# Designing a minibinder against the putative lipid kinase YegS

The target was the putative lipid kinase YegS from Rhodobacterales.

Target sequence: MCAKPLLLLNRKSAVRSDIRTIVKKLQLELELDVWVPWSGKQTRKLIKQAIKRGTTRVIGAGGDGTVNAVANAILRMDLGDTVDMGLVPLGTANDFARAFGDDGSDPEAALRRAVTGESKSIDLGRINGDVFVNVASGGYGAMITATTDVEIKRRLGGIAYTLAGVARLGELAPTKARVTLDGGETREVDLTIMAIGNSRFAGGGFDVTPLADVSDGKLDFAMLAAPGAVERRPDLRSLFEQDDLTEAFMYRAQFEKAVIETEAPYHINLDGEPMVNTRFEVDVLPGALRLVPPGKG

Starting binder sequence: LEELIEENKELFEIRKELKEMLKEADEEDKEDINYALFHVYASMFVVASLFNILQYGEENGISPEELRKRRRR

Structure prediction before any mutation:
């Protein structure tokens, strides 16, 4: 191995003195090529230059947005089977690393593992040609702007009573959609909120798709339906499995391919990157990325 | 961003209490508790989505204004 691994340290992490101390120490010990990109365009340039020098490992040090940016850069350059990705979880949430048991508490150990560890192939998700590493979710459109009402938040503070207050806070308007999983029977649903997980956590530890696994060749679908809608739509149960969870309003399924068509434009995000469409073609990309697992996972 | 994580933590606690109530509820109360749980989960998804969008922008140097523009595909 002639070329140094590339460490891309996000700007917010680079100003932390404890992180700079760790990186400086290990840069000497492990011969790291360290850069602090200030844009996604620079991130891609730095990776291209490192590949030209023979680098086979790129390490993203930051939060889940950094994980997404580095993975997408590798995939867009068609390097998924020639370049390893490592990560050092330095973000506020670290949901992707959390799925591997790394809570971000020991950045020095994480960096050593990212540099010296063996990679394993993991699956990625893809929607309309764009890839995601962790979770895609939707149904937040105009409702997100409405949920910033400060007076409602103040009234709901604490964990007291919430039936009436929560109901007012979270009223969602469903949109009609057609869902087809794995070329099966197409079902009409009243789609409110949905998620598609390649991994299981989002939003700072919310277990959105608890059965999602980055190496099972499948993606996990979750959809919310208002209580009572299921009683009038028994055909929804034939599309989804509910037995693993007791929630009457949550529908889950595992799949390799899906088509979701909505009557009105539907807003989603892929690892936070916004997308809006009326048709979403979803598939898993098995083994698309070589990852040095964070933590013990 | 930390404010959104705290919002989800509060929602986690409310969810936990509602799930405990559901285990012991009779049929009439189950409908009301499930309705509340639906909205708690919906709120958790919305908060998680907002957090992911804002974190994506922060990590990639995209301003909040640029994030609000619709992507057209």
């Amino acid at each position: 191995m002639c070329a140094k691994p590339l460490l891309l340290l996000n700007r917010k992490s680079a100003v932390r003195s404890d992180i700079r101390t760790i990186v400086k120490k290990l840069q000497l010990e492990l011969e790291l090529d360290v850069w602090v990109p200030w844009s996604g365009k620079q991130t891609r340039k730095l990776i291209k230059q490192a590949i030209k020098r023979g680098t086979t490992r790129v390490i993203g040090a930051g939060g889940d947005g950094t994980v997404n940016a580095v993975a997408n850069a590798i995939l867009r350059m068609d390097l998924g089977d020639t370049v390893d990705m490592g990560l050092v979880p330095l973000g506020t949430a670290n949901d992707f690393a959390r799925a591997f048991g790394d809570d971000g508490s020991d950045p020095e150990a994480a960096l050593r593992r990212a540099v010296t560890g063996e990679s394993k192939s993991i699956d990625l998700g893809r929607i309309n040609g764009d890839v995601f590493v962790n979770v895609a979710s939707g149904g937040y459109g105009a409702m997100i702007t409405a949920t910033t009402d400060v007076e409602i938040k103040r009234r709901l503070g604490g964990i007291a009573y919430t039936l009436a207050g929560v109901a007012r806070l979270g009223e969602l308007a469903p949109t009609k959609a057609r869902v087809t999983l794995d070329g099966g029977e197409t079902r009409e649903v009243d789609l409110t909120i949905m998620a598609i997980g390649n991994s299981r956590f989002a939003g700072g530890g919310f277990d959105v798709t608890p059965l999602a696994d980055v190496s099972d060749g499948k993606l996990d679908f979750a959809m919310l339906a208002a209580p009572g809608a299921v009683e009038r739509r028994p055909d929804l149960r034939s599309l989804f499995e509910q037995d693993d969870l007791t929630e009457a309003f949550m529908y889950r399924a595992q799949f390799e391919k899906a088509v979701i068509e909505t009557e009105a434009p539907y807003h989603i995000n892929l690892d936070g990157e916004p997308m809006v469409n009326t048709r979403f073609e979803v598939d898993v990309l098995p083994g698309a990325l070589r990852l040095v697992p964070p933590g013990k996972g | 961003l930390e404010e959104l994580i705290e919002e989800n933590k509060e929602l986690f606690e409310i969810r936990k209490e509602l799930k405990e109530m559901l285990k012991e509820a009779d049929e009439e109360d189950k409908e009301d508790i499930n309705y509340a749980l639906f909205h708690v989960y919906a709120s958790m998804f919305v908060v998680a989505s907002l957090f992911n969008i804002l974190q994506y922008g922060e990590e990639n140097g995209i301003s909040p204004e640029e994030l609000r523009k619709r992507r057209r595909r």

Every structure and outcome here was predicted by computation, not measured.

## Candidate 1: Leu50 to Ala, Tyr56 to Leu, Asn60 to Val

My read on these helix 2 changes, from the prediction, was a probable loss in affinity, so the starting design stayed. Binder Leu56 still met target Gly272 and Glu273, but positions 50 and 60 gave up their faint contacts, and binder Ile53 lost target Tyr140. A flat ring may have suited the surface around the glycine better than a branched chain, although that change was not isolated.

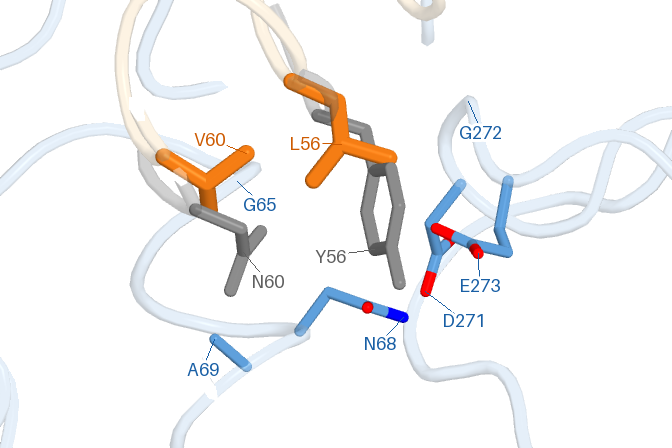
Tyr56 to Leu and Asn60 to Val, with old side chains gray, new ones orange, and target residues including Gly65, Gly272 and Glu273 blue. The close-ups each come from a single predicted structure, whose polar contacts are dashed; the text goes by what most predictions agree on, which may be fewer bonds.

## Candidate 2: Glu31 to Arg, Phe51 to Met

The predicted outcome of this helix 2 pair was no real change in binding, and it was not kept. Binder position 31 made no lasting target contact with either charge. Binder Phe51 had rested against target Ala93 and Gly203, whereas methionine reached only Gly203. A new contact between binder Leu1 and target Thr92 may have compensated.

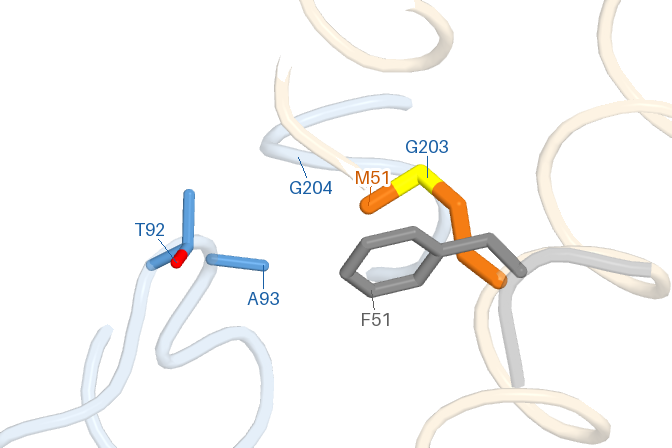
Phe51 to Met beside target Thr92, Ala93, Gly203 and Gly204.

## Candidate 3: Phe38 to Trp, Ala48 to Trp

These changes rendered the binder less potent in the prediction and were dropped. On helix 2, Trp38 kept most of the phenylalanine's neighbours and hydrogen-bonded to the backbone of target Ala225. Binder Ala48 had touched only target Ala202, while tryptophan also reached Val135, Ser137, Ala195, Gly203 and Val208. Binder Phe45 lost target Ala195, suggesting that the added bulk competed with existing packing.

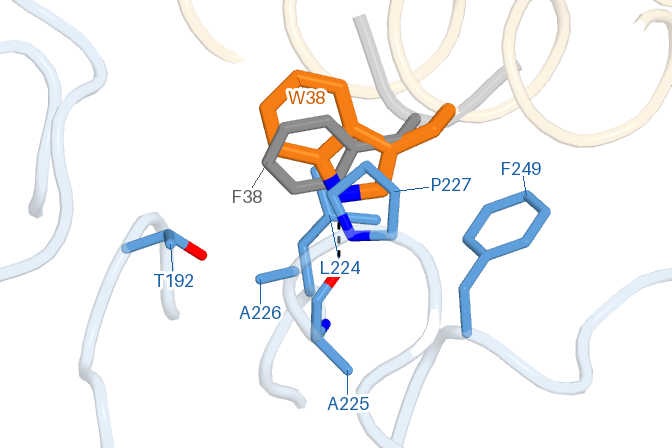
Phe38 to Trp among target Leu224, Ala225, Pro227 and Phe249.

## Candidate 4: Ala48 to Trp, Ile53 to Val

By the model's reckoning, this variant was a weaker binder than the best design so far. Binder Trp48 again spread beyond target Ala202, and binder Phe45 again lost target Ala195. Also on helix 2, the shorter Val53 lost target Tyr140, and Tyr41 lost target Met250. The repeated setback pointed toward crowding at position 48, without proving it.

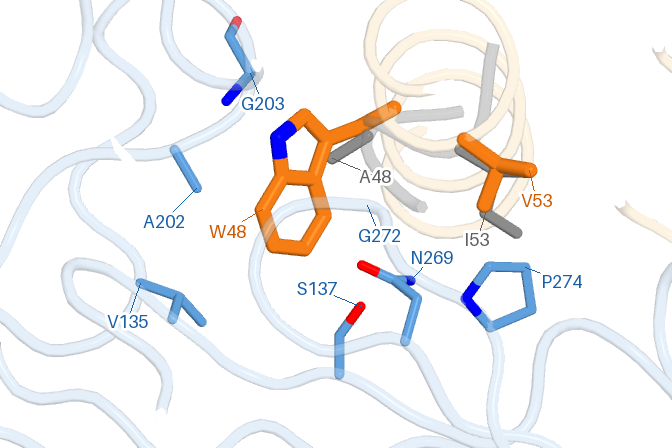
Ala48 to Trp and Ile53 to Val with target Ser137, Ala202, Asn269 and Gly272.

## Candidate 5: Val40 to Ala, Ala48 to Leu, Leu67 to Val

When these changes were applied, predicted binding went down. Binder position 40 had no stable target contact either way, and position 67 on helix 3 lost only a glancing touch with target Pro274. Binder Leu48 added target Phe206 and Val208, both partners of binder Phe45. Even leucine may have been too large here, though the shortened side chains could also have loosened the binder's own fold.

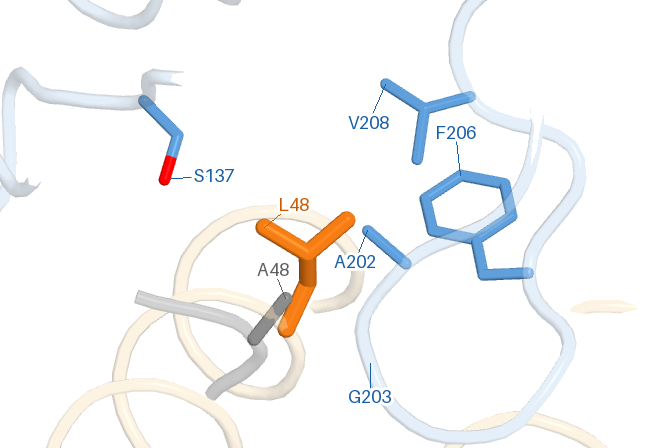
Ala48 to Leu near target Ala202, Phe206 and Val208.

## Candidate 6: Leu37 to Tyr, Glu59 to Lys

I read the prediction for this helix 2 pair as a probable loss in affinity. Binder Glu59 had hydrogen-bonded to target Thr66 and the backbone of Gly63, whereas lysine merely lay against Gly65. This glycine-rich site plausibly preferred a hydrogen-bond acceptor, which lysine's charged tip could not supply. Binder position 37 also traded target Phe249 for Thr246, and helix 1 lost contacts, so the blame could not be assigned to either change.

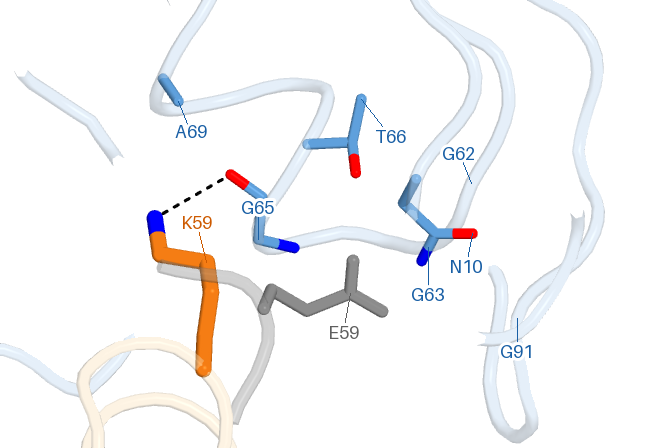
Glu59 to Lys beside target Gly63, Gly65 and Thr66.

## Candidate 7: Ile5 to Val, Ala36 to Ile, Arg73 to Lys

The computed outcome was no real change in binding, and the starting design remained the best so far. On helix 1, Ile5 had nestled against target Thr92, Ala93 and Gly204, but valine only grazed that patch. Binder position 36 made no firm contact, and loop position 73 lost a backbone hydrogen bond to target Asn277. The lost contacts therefore seemed dispensable.

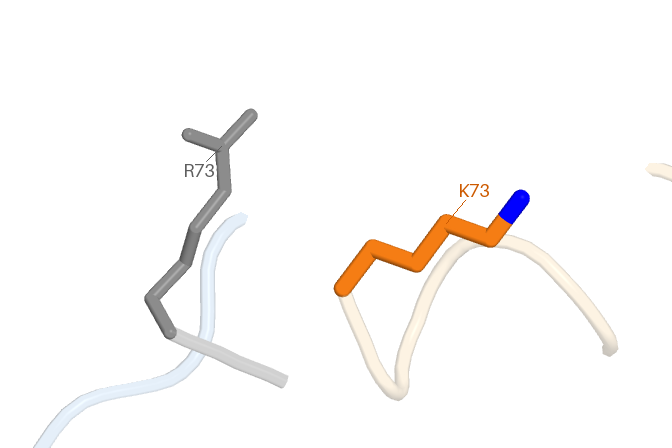
Arg73 to Lys, with the old binder laid onto the new pose and no target residue close enough to draw.

## Candidate 8: Ile5 to Met, Ala36 to Val

These changes left the modelled binder neither more nor less potent and were not carried forward. Binder Met5 preserved the isoleucine's contacts, Val36 reached target Ile152, and binder Phe51 gained target Thr92. The extra contacts apparently added little.

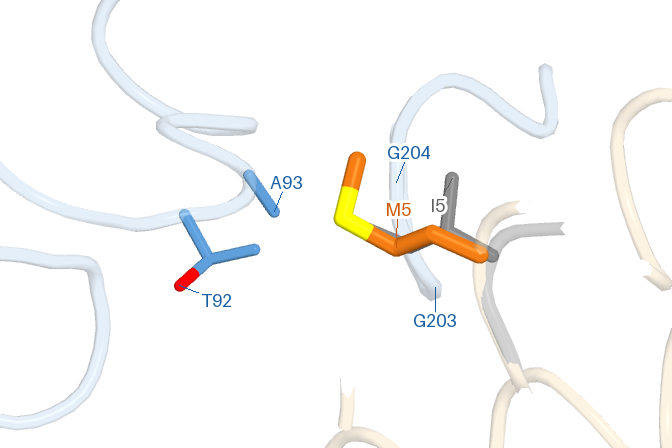
Ile5 to Met near target Thr92, Ala93 and Gly204.

## Candidate 9: His39 to Leu, Phe51 to Tyr

The model rated this helix 2 variant about as good a binder as the best design so far, which stayed in place. Binder Tyr51 covered target Ala93 and Gly203 just as phenylalanine had, and position 39 exchanged a light touch on target Ala167 for one on Val166. A new salt bridge from binder Glu7 to target Lys153 brought no evident net benefit.

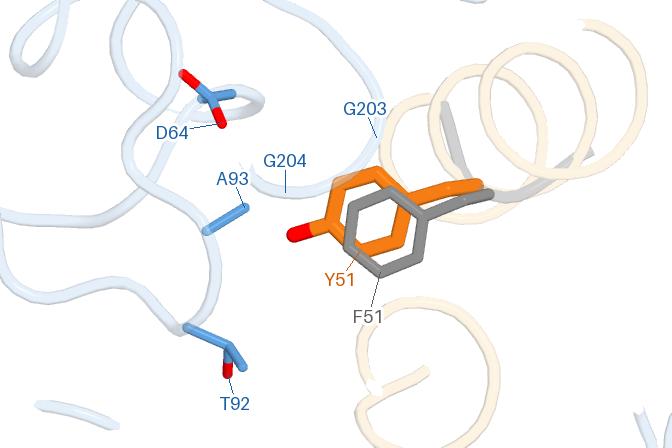
Phe51 to Tyr with target Asp64, Thr92, Ala93 and Gly203.

## Candidate 10: Lys19 to Arg, Asn34 to Phe, Leu37 to Arg

With these changes applied, computed binding fell, and they were discarded. On helix 1, position 19 moved its salt bridge from target Glu247 to Asp244. On helix 2, position 34 left target Pro227 for Phe249, while position 37 left Phe249 for Leu245. Binder Tyr41 also lost its hydrogen bond to target Glu247. As in candidate 6, removing leucine from beside the target's aromatic ring may have contributed.

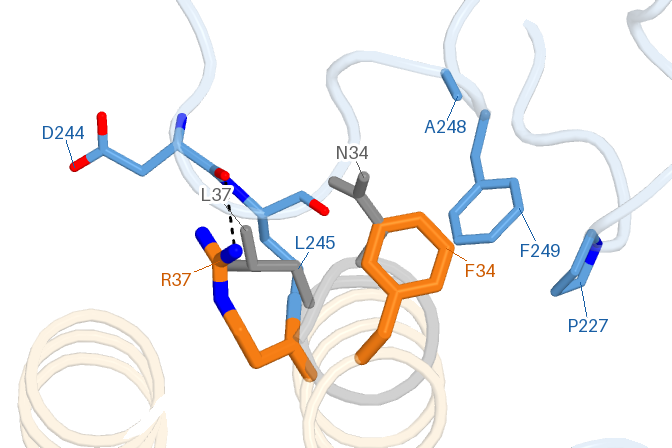
Asn34 to Phe and Leu37 to Arg near target Pro227, Leu245 and Phe249.

## Candidate 11: His39 to Leu, Ser49 to Asn, Glu59 to Asp

My read on this helix 2 set was probably no real difference in predicted affinity, and it was not kept. Binder Leu39 leaned on target Val166. Binder Asn49 retained the serine's hydrogen bond to target Ser137 and added Asn269, but lost Tyr140. Binder Asp59 hydrogen-bonded to target Asn10 and the backbones of Gly63, Gly65 and Thr66. Set beside the lysine result, this suggested that either acid could serve at position 59.

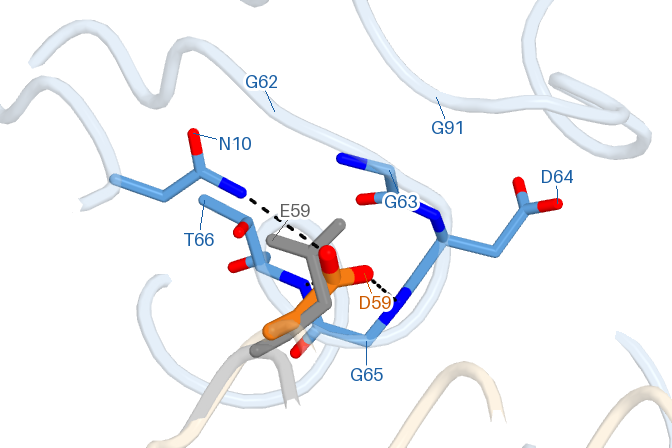
Glu59 to Asp among target Asn10, Gly63, Gly65 and Thr66.

## Candidate 12: Asn8 to Met, Gln55 to Glu

The outcome of this pair was a predicted gain in binding, and it became the best design so far. On helix 1, Asn8 had hydrogen-bonded to the backbone of target Gly203, whereas methionine lay against both Gly203 and Phe206. On helix 2, Gln55 had only brushed the target, and glutamate placed a negative charge near target Asp64. Since like charges repel, methionine's hydrophobic contact seemed the likelier source of the gain, but neither change was tested alone.

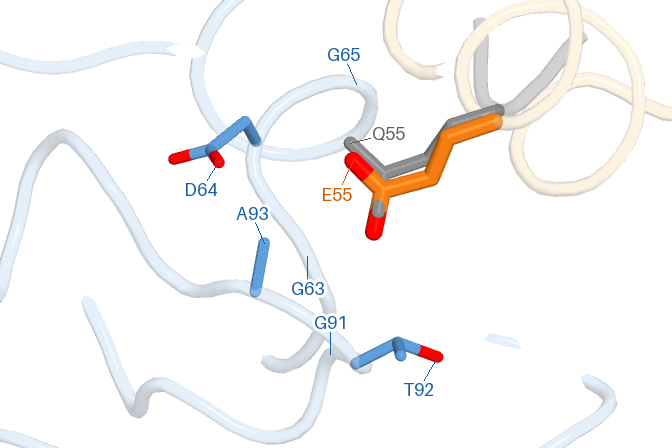
Gln55 to Glu beside target Gly63, Asp64, Gly65 and Thr92.

## Candidate 13: Ile14 to Val, Arg15 to Tyr, Tyr56 to Arg

These changes made the binder less potent than candidate 12 in the prediction and were dropped. On helix 1, Val14 lost target Ile159, and position 15 exchanged a salt bridge with target Asp207 for a hydrogen bond to Glu247. Binder Arg56 stayed against target Gly272, reached Asn68 and formed a salt bridge with Glu273, the tyrosine's hydrogen-bond partner. The binder also shifted on the target, which made any single cause hard to infer.

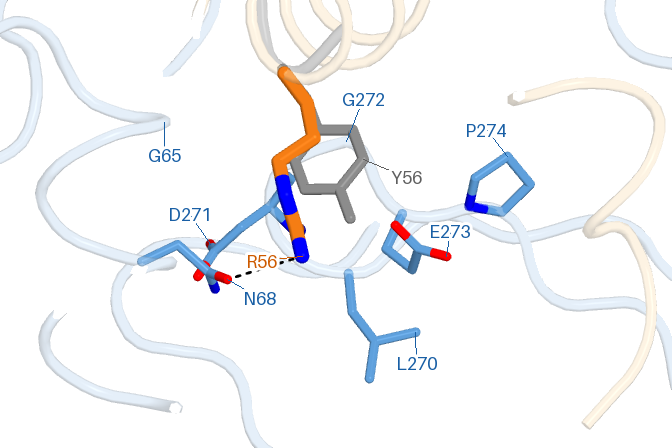
Tyr56 to Arg with target Asn68, Gly272 and Glu273.

## Candidate 14: Val46 to Ile, Leu50 to Ala, Arg71 to Trp

By the model's reckoning, this variant was a stronger binder than candidate 12, and its changes were kept. On helix 2, Ile46 added target Tyr140 and Thr147 to the valine's contact with Met143. Binder Ala50 settled against target Thr147 and Thr148, where leucine had made no lasting contact.

On helix 3, Arg71 had touched target Val276. Tryptophan instead lay across target Ile144, His267, Ile268, Asn269 and Pro274, with a backbone hydrogen bond to His267. Burying its broad ring plausibly helped, but the credit belonged to the set. Leu50 to Ala had also appeared in candidate 1, so it did not ensure a gain.

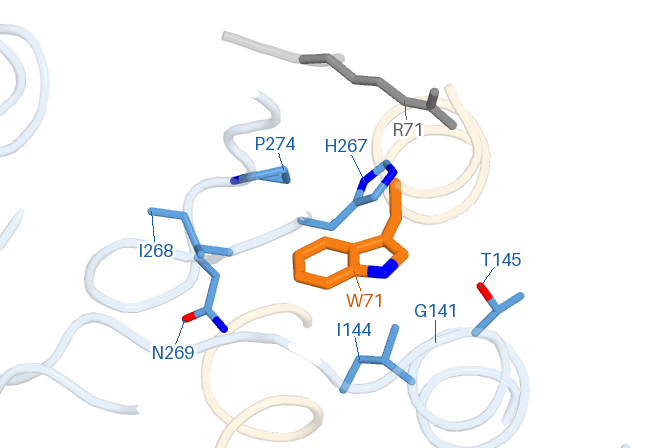
Arg71 to Trp, with the old binder laid onto the new pose, among target Ile144, His267, Ile268, Asn269 and Pro274.

## The resulting design

Candidate 14 was the best overall, carrying Asn8 to Met, Val46 to Ile, Leu50 to Ala, Gln55 to Glu and Arg71 to Trp. It was predicted to bind far better than the start, and its interface was modelled with confidence.

Final binder sequence: LEELIEEMKELFEIRKELKEMLKEADEEDKEDINYALFHVYASMFIVASAFNILEYGEENGISPEELRKRWRR

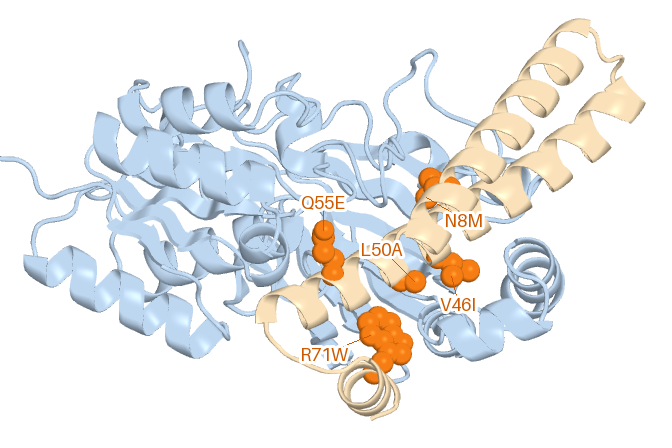
The whole final complex, with the target pale blue, the binder pale orange, and side chains that differ from the start as orange spheres.

## What this target wanted from a binder

The predictions favored an aromatic core on binder helix 2. Phe38 covered target Leu224 through Pro227, Tyr41 met target Phe206 and Phe249 while hydrogen-bonding to Glu247, and Phe45 lay among target Ile193, Ala195 and Val208. Polar contacts came from a hydrogen-bonding side chain at binder position 49 and an acid at 59.

The predicted gains came with more hydrophobic contact around that core: binder Met8 against target Phe206, Ile46 and Ala50 near target Thr147, and Trp71 beside target Ile144 and His267. Binder Glu55 accompanied them, with uncertain value. Binder positions 5, 31, 36, 39, 51 and 73 tolerated the changes tried.

The predictions disfavored designs that enlarged binder Ala48, replaced Leu37 or Tyr56, or reversed the charge at 59, although each such change came with others. They favored added packing that left the core intact over bulk that intruded on it.